# Antibody Fv mutants modelled against a bacterial glyoxalase

Target, a bacterial glyoxalase: MKKKFDKIDHIAIQVKNVKDSLNWYLKNFKCEEIYSDDTWAFLRFNNTKLALVTNIQHPPHFAILDKKINSNQKNVVKHRDNSISKYISDLDGNFIELIKYED

Starting Fv, each chain numbered sequentially: VH: QVQLQQSGAELVRPGTSVKMSCKAAGYTSTYLAIGWIKQRPGHGLEWIGDINTRNGVANYNEKFKVKATLTADTSSVTAYMQLSSLTSEDSAIYYCTREGDYGADYWGQGTLVTVSA VL: DIVMTQSPSSLAMSVGQKVTLSCKSSQSLASKVFKNYYLAWYQQKPGQSPKMLVYFAQYPASGVPDRFIGSGSGTDFTLTISSVQAEDLADYFCQQSDDYTLTFGAGTKLELK

In silico complex, binder last:
């Protein structure tokens, strides 16, 4: 069974201050806070998630669900939310996270 | 404000088991894993493993895979650790932590386990 | 597992002196993608739980006094206390989070003369 299109798991945008931006998004949009600390925040929207990241922790990126990645591949990282991922760059240097959950 | 509250001290005999708890309080405590760390004098800090209270998935340091069993109650946001076949080597303070990519930013108060013959 | 080596194992200092603690990892802690290092420093005062002082090698955790300065890169990291205070009597641990299996240094005990 083939998927017709890949799925975007989340989008990460860079902000100057996580708390201020989080409050702004919660006030201006119908979204739900999943997680936050001083360095990043994660918001649930109906069809995807939005990460608010600082420049000290993450560059801007978007993430694509990729069932083919595994822990044996080069540059794959296991995360504390039970996901594994790796980053690639497009032709212009934009970061894309290839991510798989529950492995 | 995130707080991790651990169960009280345990005085137990060799060969038995002990189960301790770590209850997370605070808005965002369920997203990241709850880790467990052993501290004995002269042995420093040793990471035992972690568990995500959202889905109950546990990860173990291979050194502790037989000794420790991690479970969670997702409704109460509580992580549990059971230590089996206790010996004097298991006498330690056990901490639970909230784990992020940058390390453990919140620590429980610790649970003292004393294994006495 | 990544081995973390701290030095010195203990150090006695007077109030107001500058202290530099060393932590070395068996492999680079550099992020493959981001401009940071997966190294944290913790302070543990007698009878207390550890408290995070520094994350990503150089950023102070919330509420940490300005005298605590993390630095370093690659495999070599330092924690500097620019002017030691009486309340800084503690054990100090470094910890890597580059690997999923977290490992700690053996610690440095700071004593006041």
């Amino acid at each position: 069974m083939k998927k017709k299109f890949d799925k975007i798991d989340h989008i990460a945008i860079q902000v100057k201050n996580v708390k201020d931006s989080l409050n702004w998004y919660l006030k201006n949009f119908k979204c739900e806070e999943i997680y936050s600390d001083d360095t990043w925040a994660f918001l649930r929207f109906n069809n995807t998630k939005l990460a608010l990241v600082t420049n000290i922790q993450h560059p801007p990126h978007f993430a694509i669900l990729d069932k083919k990645i595994n822990s044996n591949q080069k540059n794959v990282v296991k995360h504390r939310d039970n996901s594994i991922s790796k980053y690639i760059s497009d032709l212009d240097g934009n970061f894309i996270e290839l991510i798989k959950y529950e492995d | 404000q995130v707080q991790l509250q651990q169960s009280g001290a345990e005085l137990v005999r060799p060969g038995t088991s002990v189960k301790m708890s770590c209850k997370a309080a605070g808005y965002t405590s369920t997203y990241l894993a709850i880790g467990w760390i052993k501290q004995r004098p002269g042995h420093g800090l040793e990471w035992i493993g972690d568990i995500n209270t959202r889905n109950g998935v546990a990860n173990y340091n291979e050194k502790f895979k037989v000794k420790a069993t991690l479970t969670a109650d997702t409704s109460s946001v509580t992580a549990y650790m059971q230590l089996s076949s206790l010996t004097s080597e298991d006498s330690a303070i056990y901490y639970c932590t909230r784990e992020g990519d940058y390390g453990a930013d919140y620590w429980g108060q610790g649970t003292l386990v004393t294994v006495s013959a | 597992d990544i081995v973390m080596t701290q030095s010195p194992s203990s150090l006695a200092m007077s109030v107001g002196q500058k202290v530099t603690l060393s932590c070395k990892s068996s492999q680079s802690l550099a992020s493959k993608v981001f401009k940071n290092y997966y190294l944290a420093w913790y302070q543990q005062k007698p009878g207390q739980s550890p408290k995070m002082l520094v994350y990503f090698a150089q950023y102070p955790a919330s509420g940490v006094p300005d005298r605590f300065i993390g630095s370093g890169s690659g495999t070599d990291f330092t924690l500097t206390i620019s002017s030691v205070q009486a309340e800084d009597l503690a054990d100090y641990f470094c910890q890597q989070s580059d690997d999923y299996t977290l490992t700690f240094g053996a610690g440095t005990k700071l004593e006041l003369k």

All structures and binding changes are computational predictions, not measurements.

## Mutant 1

Within the binder, leucine in place of heavy-chain Asn52, aspartate in place of heavy-chain Asn59 and glutamate in place of light-chain Tyr100 together sharply decrease predicted affinity. In the parent sequence, Asn52 grazes target residues 80–82, Asn59 hydrogen-bonds to target Lys78, and Tyr100 rests against target Lys78 and Arg80. The mutant has no reliable pose, and no single swap can be blamed.

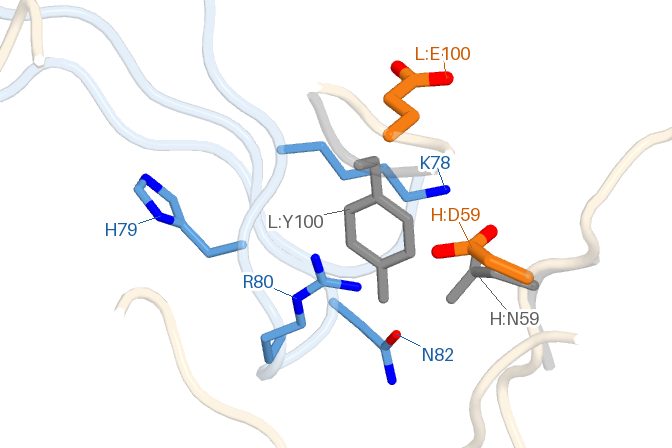
Light-chain Glu100 and heavy-chain Asp59, overlaid on the parent pose near target Lys78 and Arg80, with old side chains gray, new ones orange and target residues blue. Throughout, dashed lines are the polar contacts of just the one model drawn; only those that persist from model to model count as bonds in the text.

## Mutant 2

Should the binder carry methionine in place of light-chain Phe34, its predicted affinity rises. This CDR-L1 position keeps its contacts with target Gln57, His58 and Pro59, trading Tyr87 for Asn55, while heavy-chain Leu32 gains contact with target Arg80. A flexible side chain may follow this target loop better than a rigid ring. The mutant becomes the parent sequence.

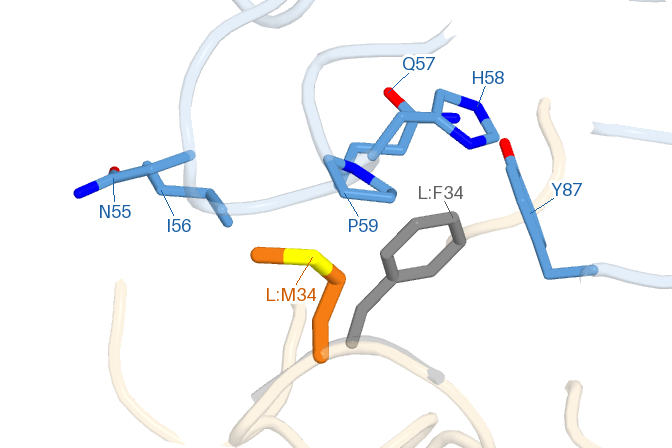
Methionine in place of light-chain Phe34, with target Asn55 through Pro59 and Tyr87.

## Mutant 3

With aspartate in place of light-chain Leu102, predicted affinity is much lower. The CDR-L3 leucine lies against target Arg80, and the mutant cannot be placed with confidence. Heavy-chain Asp50 and Glu99 already form salt bridges with that arginine, so another acid may crowd like charges while removing nonpolar cover.

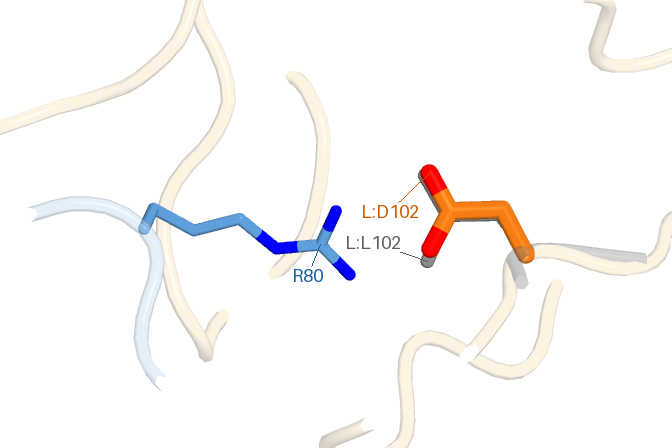
Aspartate in place of light-chain Leu102, overlaid on the parent pose beside target Arg80.

## Mutant 4

Swap in glutamate in place of light-chain Tyr59 and the Fv ends up a far weaker binder in the model. The CDR-L2 tyrosine contacts target Ile56, whereas the mutant yields no dependable complex. A carboxylate is probably costly to shield from water beside this hydrophobic residue.

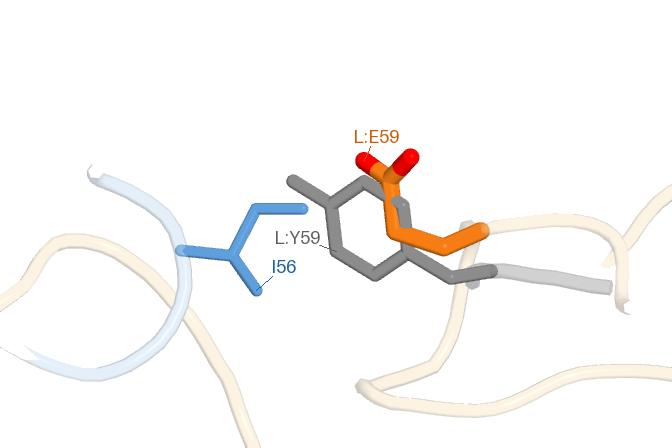
Glutamate in place of light-chain Tyr59, with target Ile56.

## Mutant 5

The predicted verdict on leucine in place of light-chain Val33 is essentially no change. Both residues sit against target Pro59, Tyr87 and Phe95. This hydrophobic patch appears to accept an extra carbon without rewarding it, and valine stays.

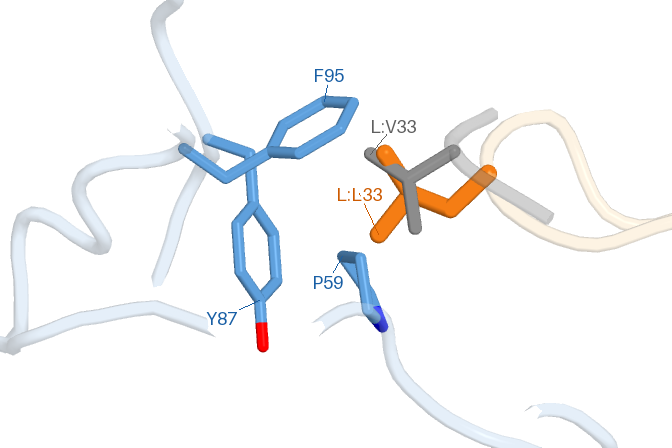
Leucine in place of light-chain Val33, with target Pro59, Tyr87 and Phe95.

## Mutant 6

Within the binder, lysine in place of light-chain Tyr100 greatly decreases computed affinity. The CDR-L3 tyrosine lies along target Lys78 and Arg80, and its backbone hydrogen-bonds to Arg80. The mutant's pose is uncertain, plausibly because it loses the ring and brings a positive charge to a basic surface.

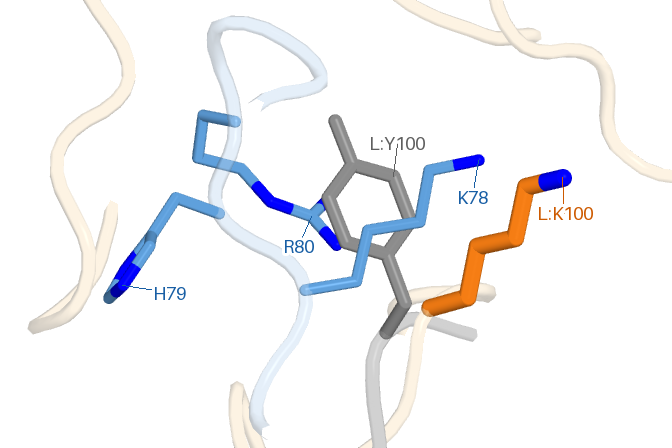
Lysine in place of light-chain Tyr100, with target Lys78, His79 and Arg80.

## Mutant 7

Should the binder carry proline in place of heavy-chain Asp101, its expected affinity falls steeply. The aspartate hydrogen-bonds to target His79, and no trustworthy pose emerges without it. Proline cannot make that side-chain bond and may also distort CDR-H3.

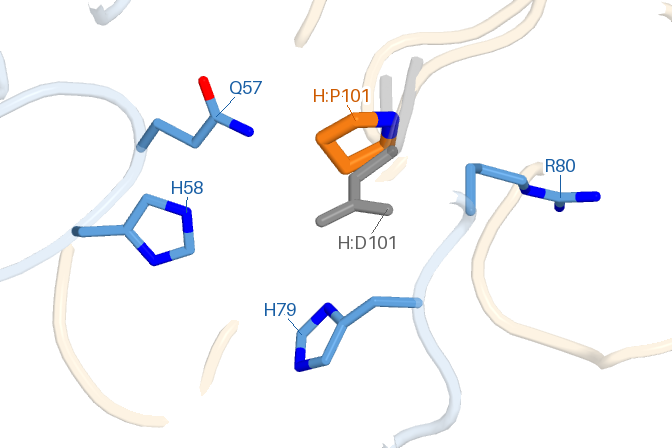
Proline in place of heavy-chain Asp101, overlaid on the parent pose near target Gln57, His79 and Arg80.

## Mutant 8

With threonine in place of heavy-chain Gly100, predicted affinity is much higher. The glycine only brushes target Arg80, while threonine settles against target Asp37. New hydrogen bonds join the backbone of heavy-chain Tyr31 to that of target Ile34, heavy-chain Arg98 to the target Ser36 backbone, and heavy-chain Tyr102 to the target Asp38 backbone. Heavy-chain Leu32 loses contact with target Tyr35 and Arg80.

Threonine's branched side chain may steady CDR-H3 and align the heavy chain with this target strand and the loop after it. The mutant becomes the parent sequence.

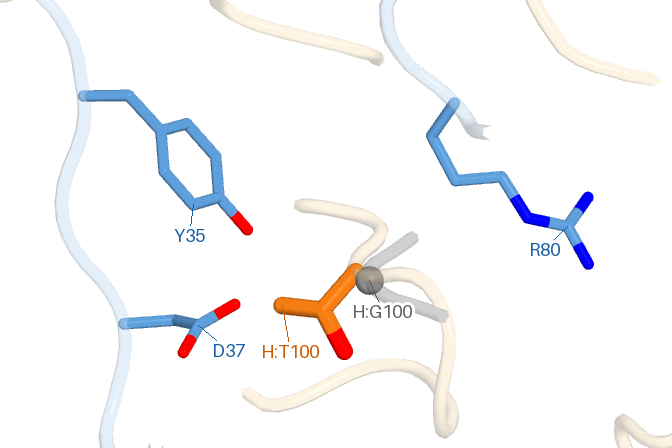
Threonine in place of heavy-chain Gly100, with target Tyr35, Asp37 and Arg80.

## Mutant 9

Swap in arginine in place of light-chain Tyr38 and the Fv is predicted to bind far more weakly. Either residue only skims target Gln57, so direct contacts do not explain the result. Elsewhere, heavy-chain Asn55 loses its hydrogen bond to target Asn82, heavy-chain Asp101 its packing against target His79, and light-chain Tyr55 its contact with target Asp38. The tyrosine may support neighbouring binder loops.

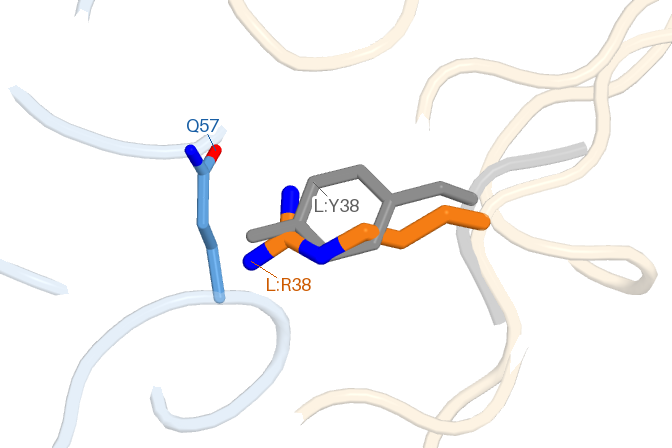
Arginine in place of light-chain Tyr38, with target Gln57.

## Mutant 10

The computed verdict on isoleucine in place of heavy-chain Val57 is that binding holds about steady. The longer CDR-H2 side chain keeps contact with target Asn82 and also reaches Glu102. Touching this polar surface seems to add little, and the parent sequence is retained.

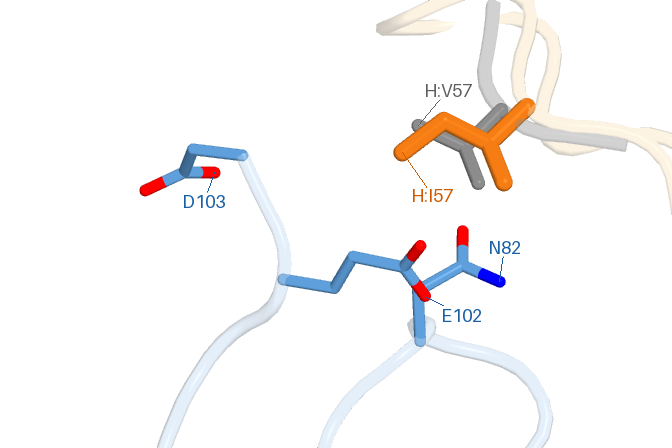
Isoleucine in place of heavy-chain Val57, with target Asn82, Glu102 and Asp103.

## Mutant 11

Within the binder, glutamate in place of light-chain Tyr100, now the sole swap, markedly decreases predicted affinity. The tyrosine's fit against target Lys78 and Arg80 gives way to an unreliable pose, despite the complementary charge. Since lysine also fares badly here, the ring probably matters more than either charge.

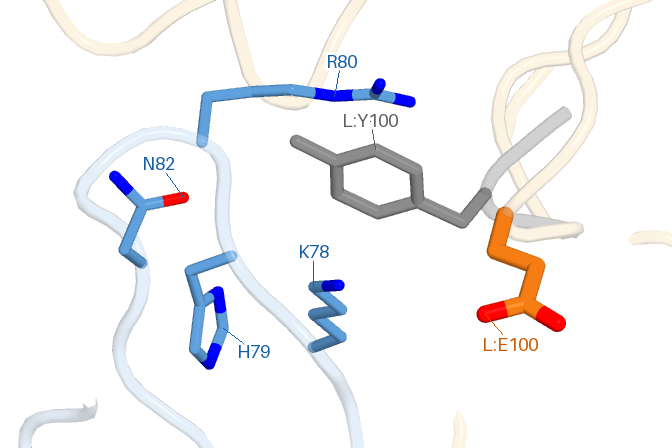
Glutamate in place of light-chain Tyr100, overlaid on the parent pose near target Lys78 and Arg80.

## Mutant 12

Should the binder carry aspartate in place of heavy-chain Tyr31, asparagine in place of light-chain Phe56 and aspartate in place of light-chain Tyr59, its modelled affinity drops substantially. Asp31 keeps the backbone bond to target Ile34 but leaves Tyr35 and puts a like charge near target Asp81. Asn56 exchanges packing against target Thr39, Ile56 and Gln57 for a hydrogen bond to Gln57, and Asp59 sets an acid against Ile56. Heavy-chain Asp101 also loses its bonds to target Gln57 and His79. Any of the swaps could contribute.

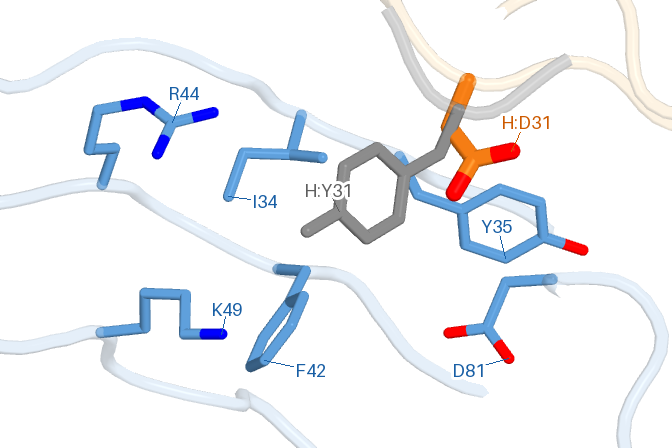
Aspartate in place of heavy-chain Tyr31, with target Ile34, Tyr35 and Asp81.

## Mutant 13

With arginine in place of heavy-chain Tyr31, predicted affinity is about the same. This CDR-H1 position keeps its backbone bond to target Ile34 and its contacts with Tyr35 and Asp81. Arginine adds packing against target Ile34 and Phe42 and a salt bridge to Asp81, but nearby target Lys49 may offset these gains by repulsion. The parent sequence keeps tyrosine.

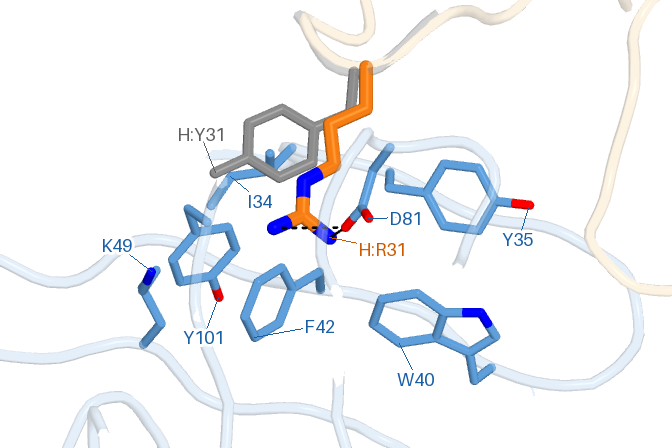
Arginine in place of heavy-chain Tyr31, with target Ile34, Tyr35, Phe42, Lys49 and Asp81.

## Mutant 14

Swap in asparagine in place of light-chain Tyr59 and the Fv is expected to bind much like the parent sequence. Asparagine still touches target Ile56. Heavy-chain Thr28 gains a hydrogen bond to target Glu33, while heavy-chain Asn55 loses its bond to target Asn82. The ring seems dispensable, which points to charge as glutamate's problem here. The swap is not kept.

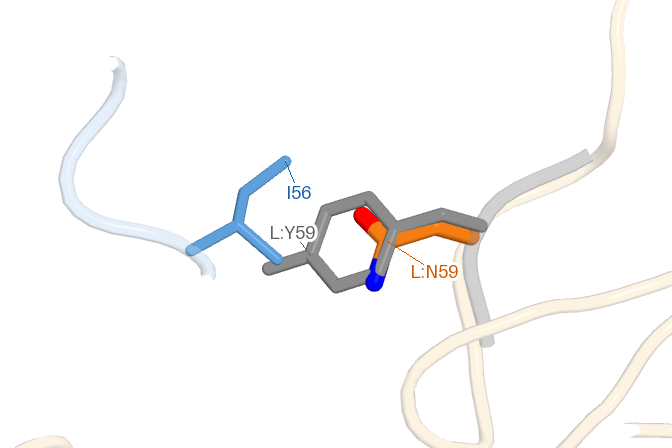
Asparagine in place of light-chain Tyr59, with target Ile56.

## Mutant 15

The predicted verdict on three heavy-chain swaps, arginine in place of Tyr31, alanine in place of Asn52 and isoleucine in place of Val57, is improved binding. Arg31 again pairs with target Asp81 and lies against Ile34, Tyr35 and Phe42, now without the close approach to Lys49. Ala52 gives up asparagine's hydrogen bond to the target Arg80 backbone and only grazes Arg80 and Asn82. Ile57 reaches target Glu102 as well as Asn82. Heavy-chain Ser29 gains contact with target Glu33, and heavy-chain Asn55 loses its bond to target Asn82.

Arg31 and Ile57 are each neutral alone. The smaller alanine may let them seat better, but it is never tested separately, so the gain belongs to the combination. All three enter the parent sequence.

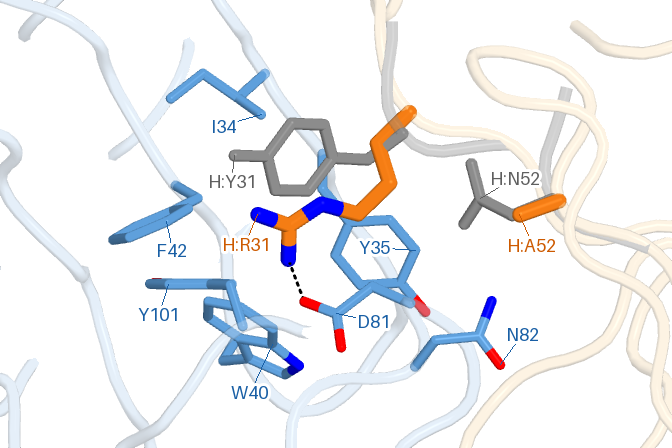
Heavy-chain arginine in place of Tyr31 and alanine in place of Asn52, with target Ile34, Tyr35, Phe42, Asp81 and Asn82.

## Mutant 16

Within the binder, isoleucine in place of light-chain Asn36 strongly decreases predicted affinity. The CDR-L1 asparagine hydrogen-bonds to the backbone of target Ile56, which isoleucine can only lean against. Light-chain Tyr55 also loses contact with Ile56. That backbone probably needs a polar partner, however hydrophobic its side chain.

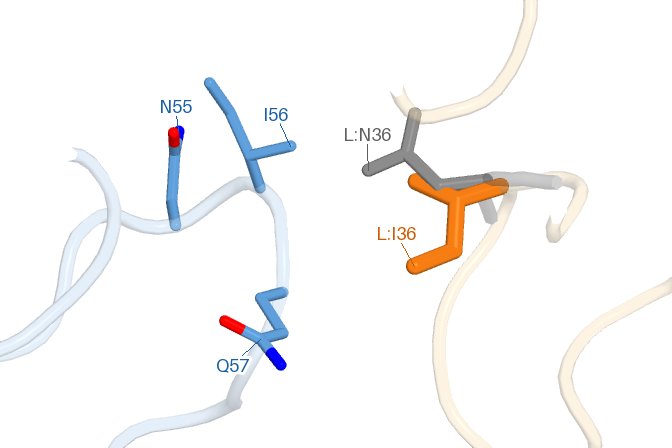
Isoleucine in place of light-chain Asn36, with target Asn55, Ile56 and Gln57.

## Mutant 17

Should the binder carry asparagine in place of heavy-chain Arg54, phenylalanine in place of light-chain Asn36 and leucine in place of light-chain Tyr59, its computed affinity falls a long way. Position 54 has no consistent target contact either way, and Leu59 still meets target Ile56. Phe36 lies against target Gln57 and forfeits the bond to the Ile56 backbone. Heavy-chain Ala33 loses contact with target Arg80, heavy-chain Asp101 with Gln57, and light-chain Met34 with Asn55. The missing backbone bond echoes mutant 16, although its share is not isolated.

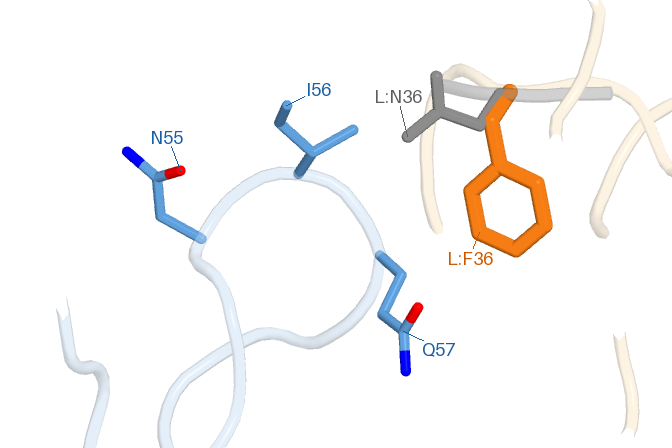
Phenylalanine in place of light-chain Asn36, with target Asn55, Ile56 and Gln57.

## Mutant 18

With glutamate in place of heavy-chain Asp101, leucine in place of heavy-chain Tyr102 and isoleucine in place of light-chain Asn36, predicted affinity is far lower. Glu101 still hydrogen-bonds to target Gln57 and His79, but its packing shifts from His79 to Gln57 and the bond to the Arg80 backbone disappears. Leu102 keeps contact with target Asp37 and Thr39 without bonding to the Asp38 backbone. Ile36 again loses the Ile56 backbone bond. Because that swap is damaging alone, the cost of the CDR-H3 swaps remains unknown.

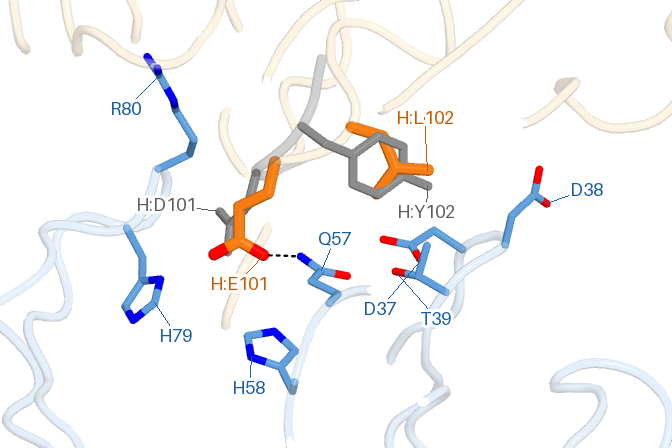
Heavy-chain glutamate in place of Asp101 and leucine in place of Tyr102, with target Asp37, Asp38, Gln57, His79 and Arg80.

## What the predictions favor

Mutant 15 is the best design overall, with a confidently modelled interface and far higher predicted affinity than the start. It carries light-chain Met34 and heavy-chain Arg31, Ala52, Ile57 and Thr100.

Final sequence: VH: QVQLQQSGAELVRPGTSVKMSCKAAGYTSTRLAIGWIKQRPGHGLEWIGDIATRNGIANYNEKFKVKATLTADTSSVTAYMQLSSLTSEDSAIYYCTRETDYGADYWGQGTLVTVSA VL: DIVMTQSPSSLAMSVGQKVTLSCKSSQSLASKVMKNYYLAWYQQKPGQSPKMLVYFAQYPASGVPDRFIGSGSGTDFTLTISSVQAEDLADYFCQQSDDYTLTFGAGTKLELK

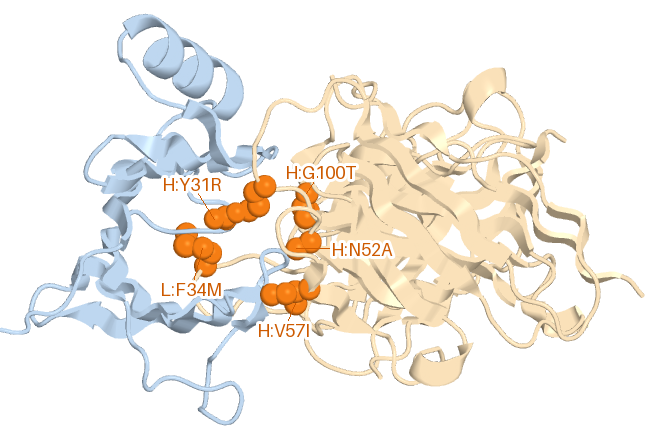
The final complex, with the target pale blue, the binder pale orange and side chains that differ from the start as orange spheres.

Around target Lys78, His79 and Arg80, the predictions favor a mixed surface: acids at heavy-chain 50 and 99 for salt bridges, aspartate at heavy-chain 101 for hydrogen bonds, an aromatic ring at light-chain 100 and a nonpolar side chain at light-chain 102.

Along target residues 34–38, they favor backbone hydrogen bonds from heavy-chain 30, 31, 98 and 102, with threonine rather than glycine at heavy-chain 100. Heavy-chain 31 accepts tyrosine or arginine, the latter gaining only alongside heavy-chain Ala52 and Ile57.

At target residues 55–59, they favor flexible methionine at light-chain 34, a hydrogen-bonding asparagine at light-chain 36 and an uncharged residue at light-chain 59. Valine or leucine at light-chain 33 suits the adjoining hydrophobic patch.

The predictions argue against either charge at light-chain 100, acids at light-chain 59 or 102, arginine at light-chain 38, proline at heavy-chain 101, and hydrophobic replacements for light-chain Asn36.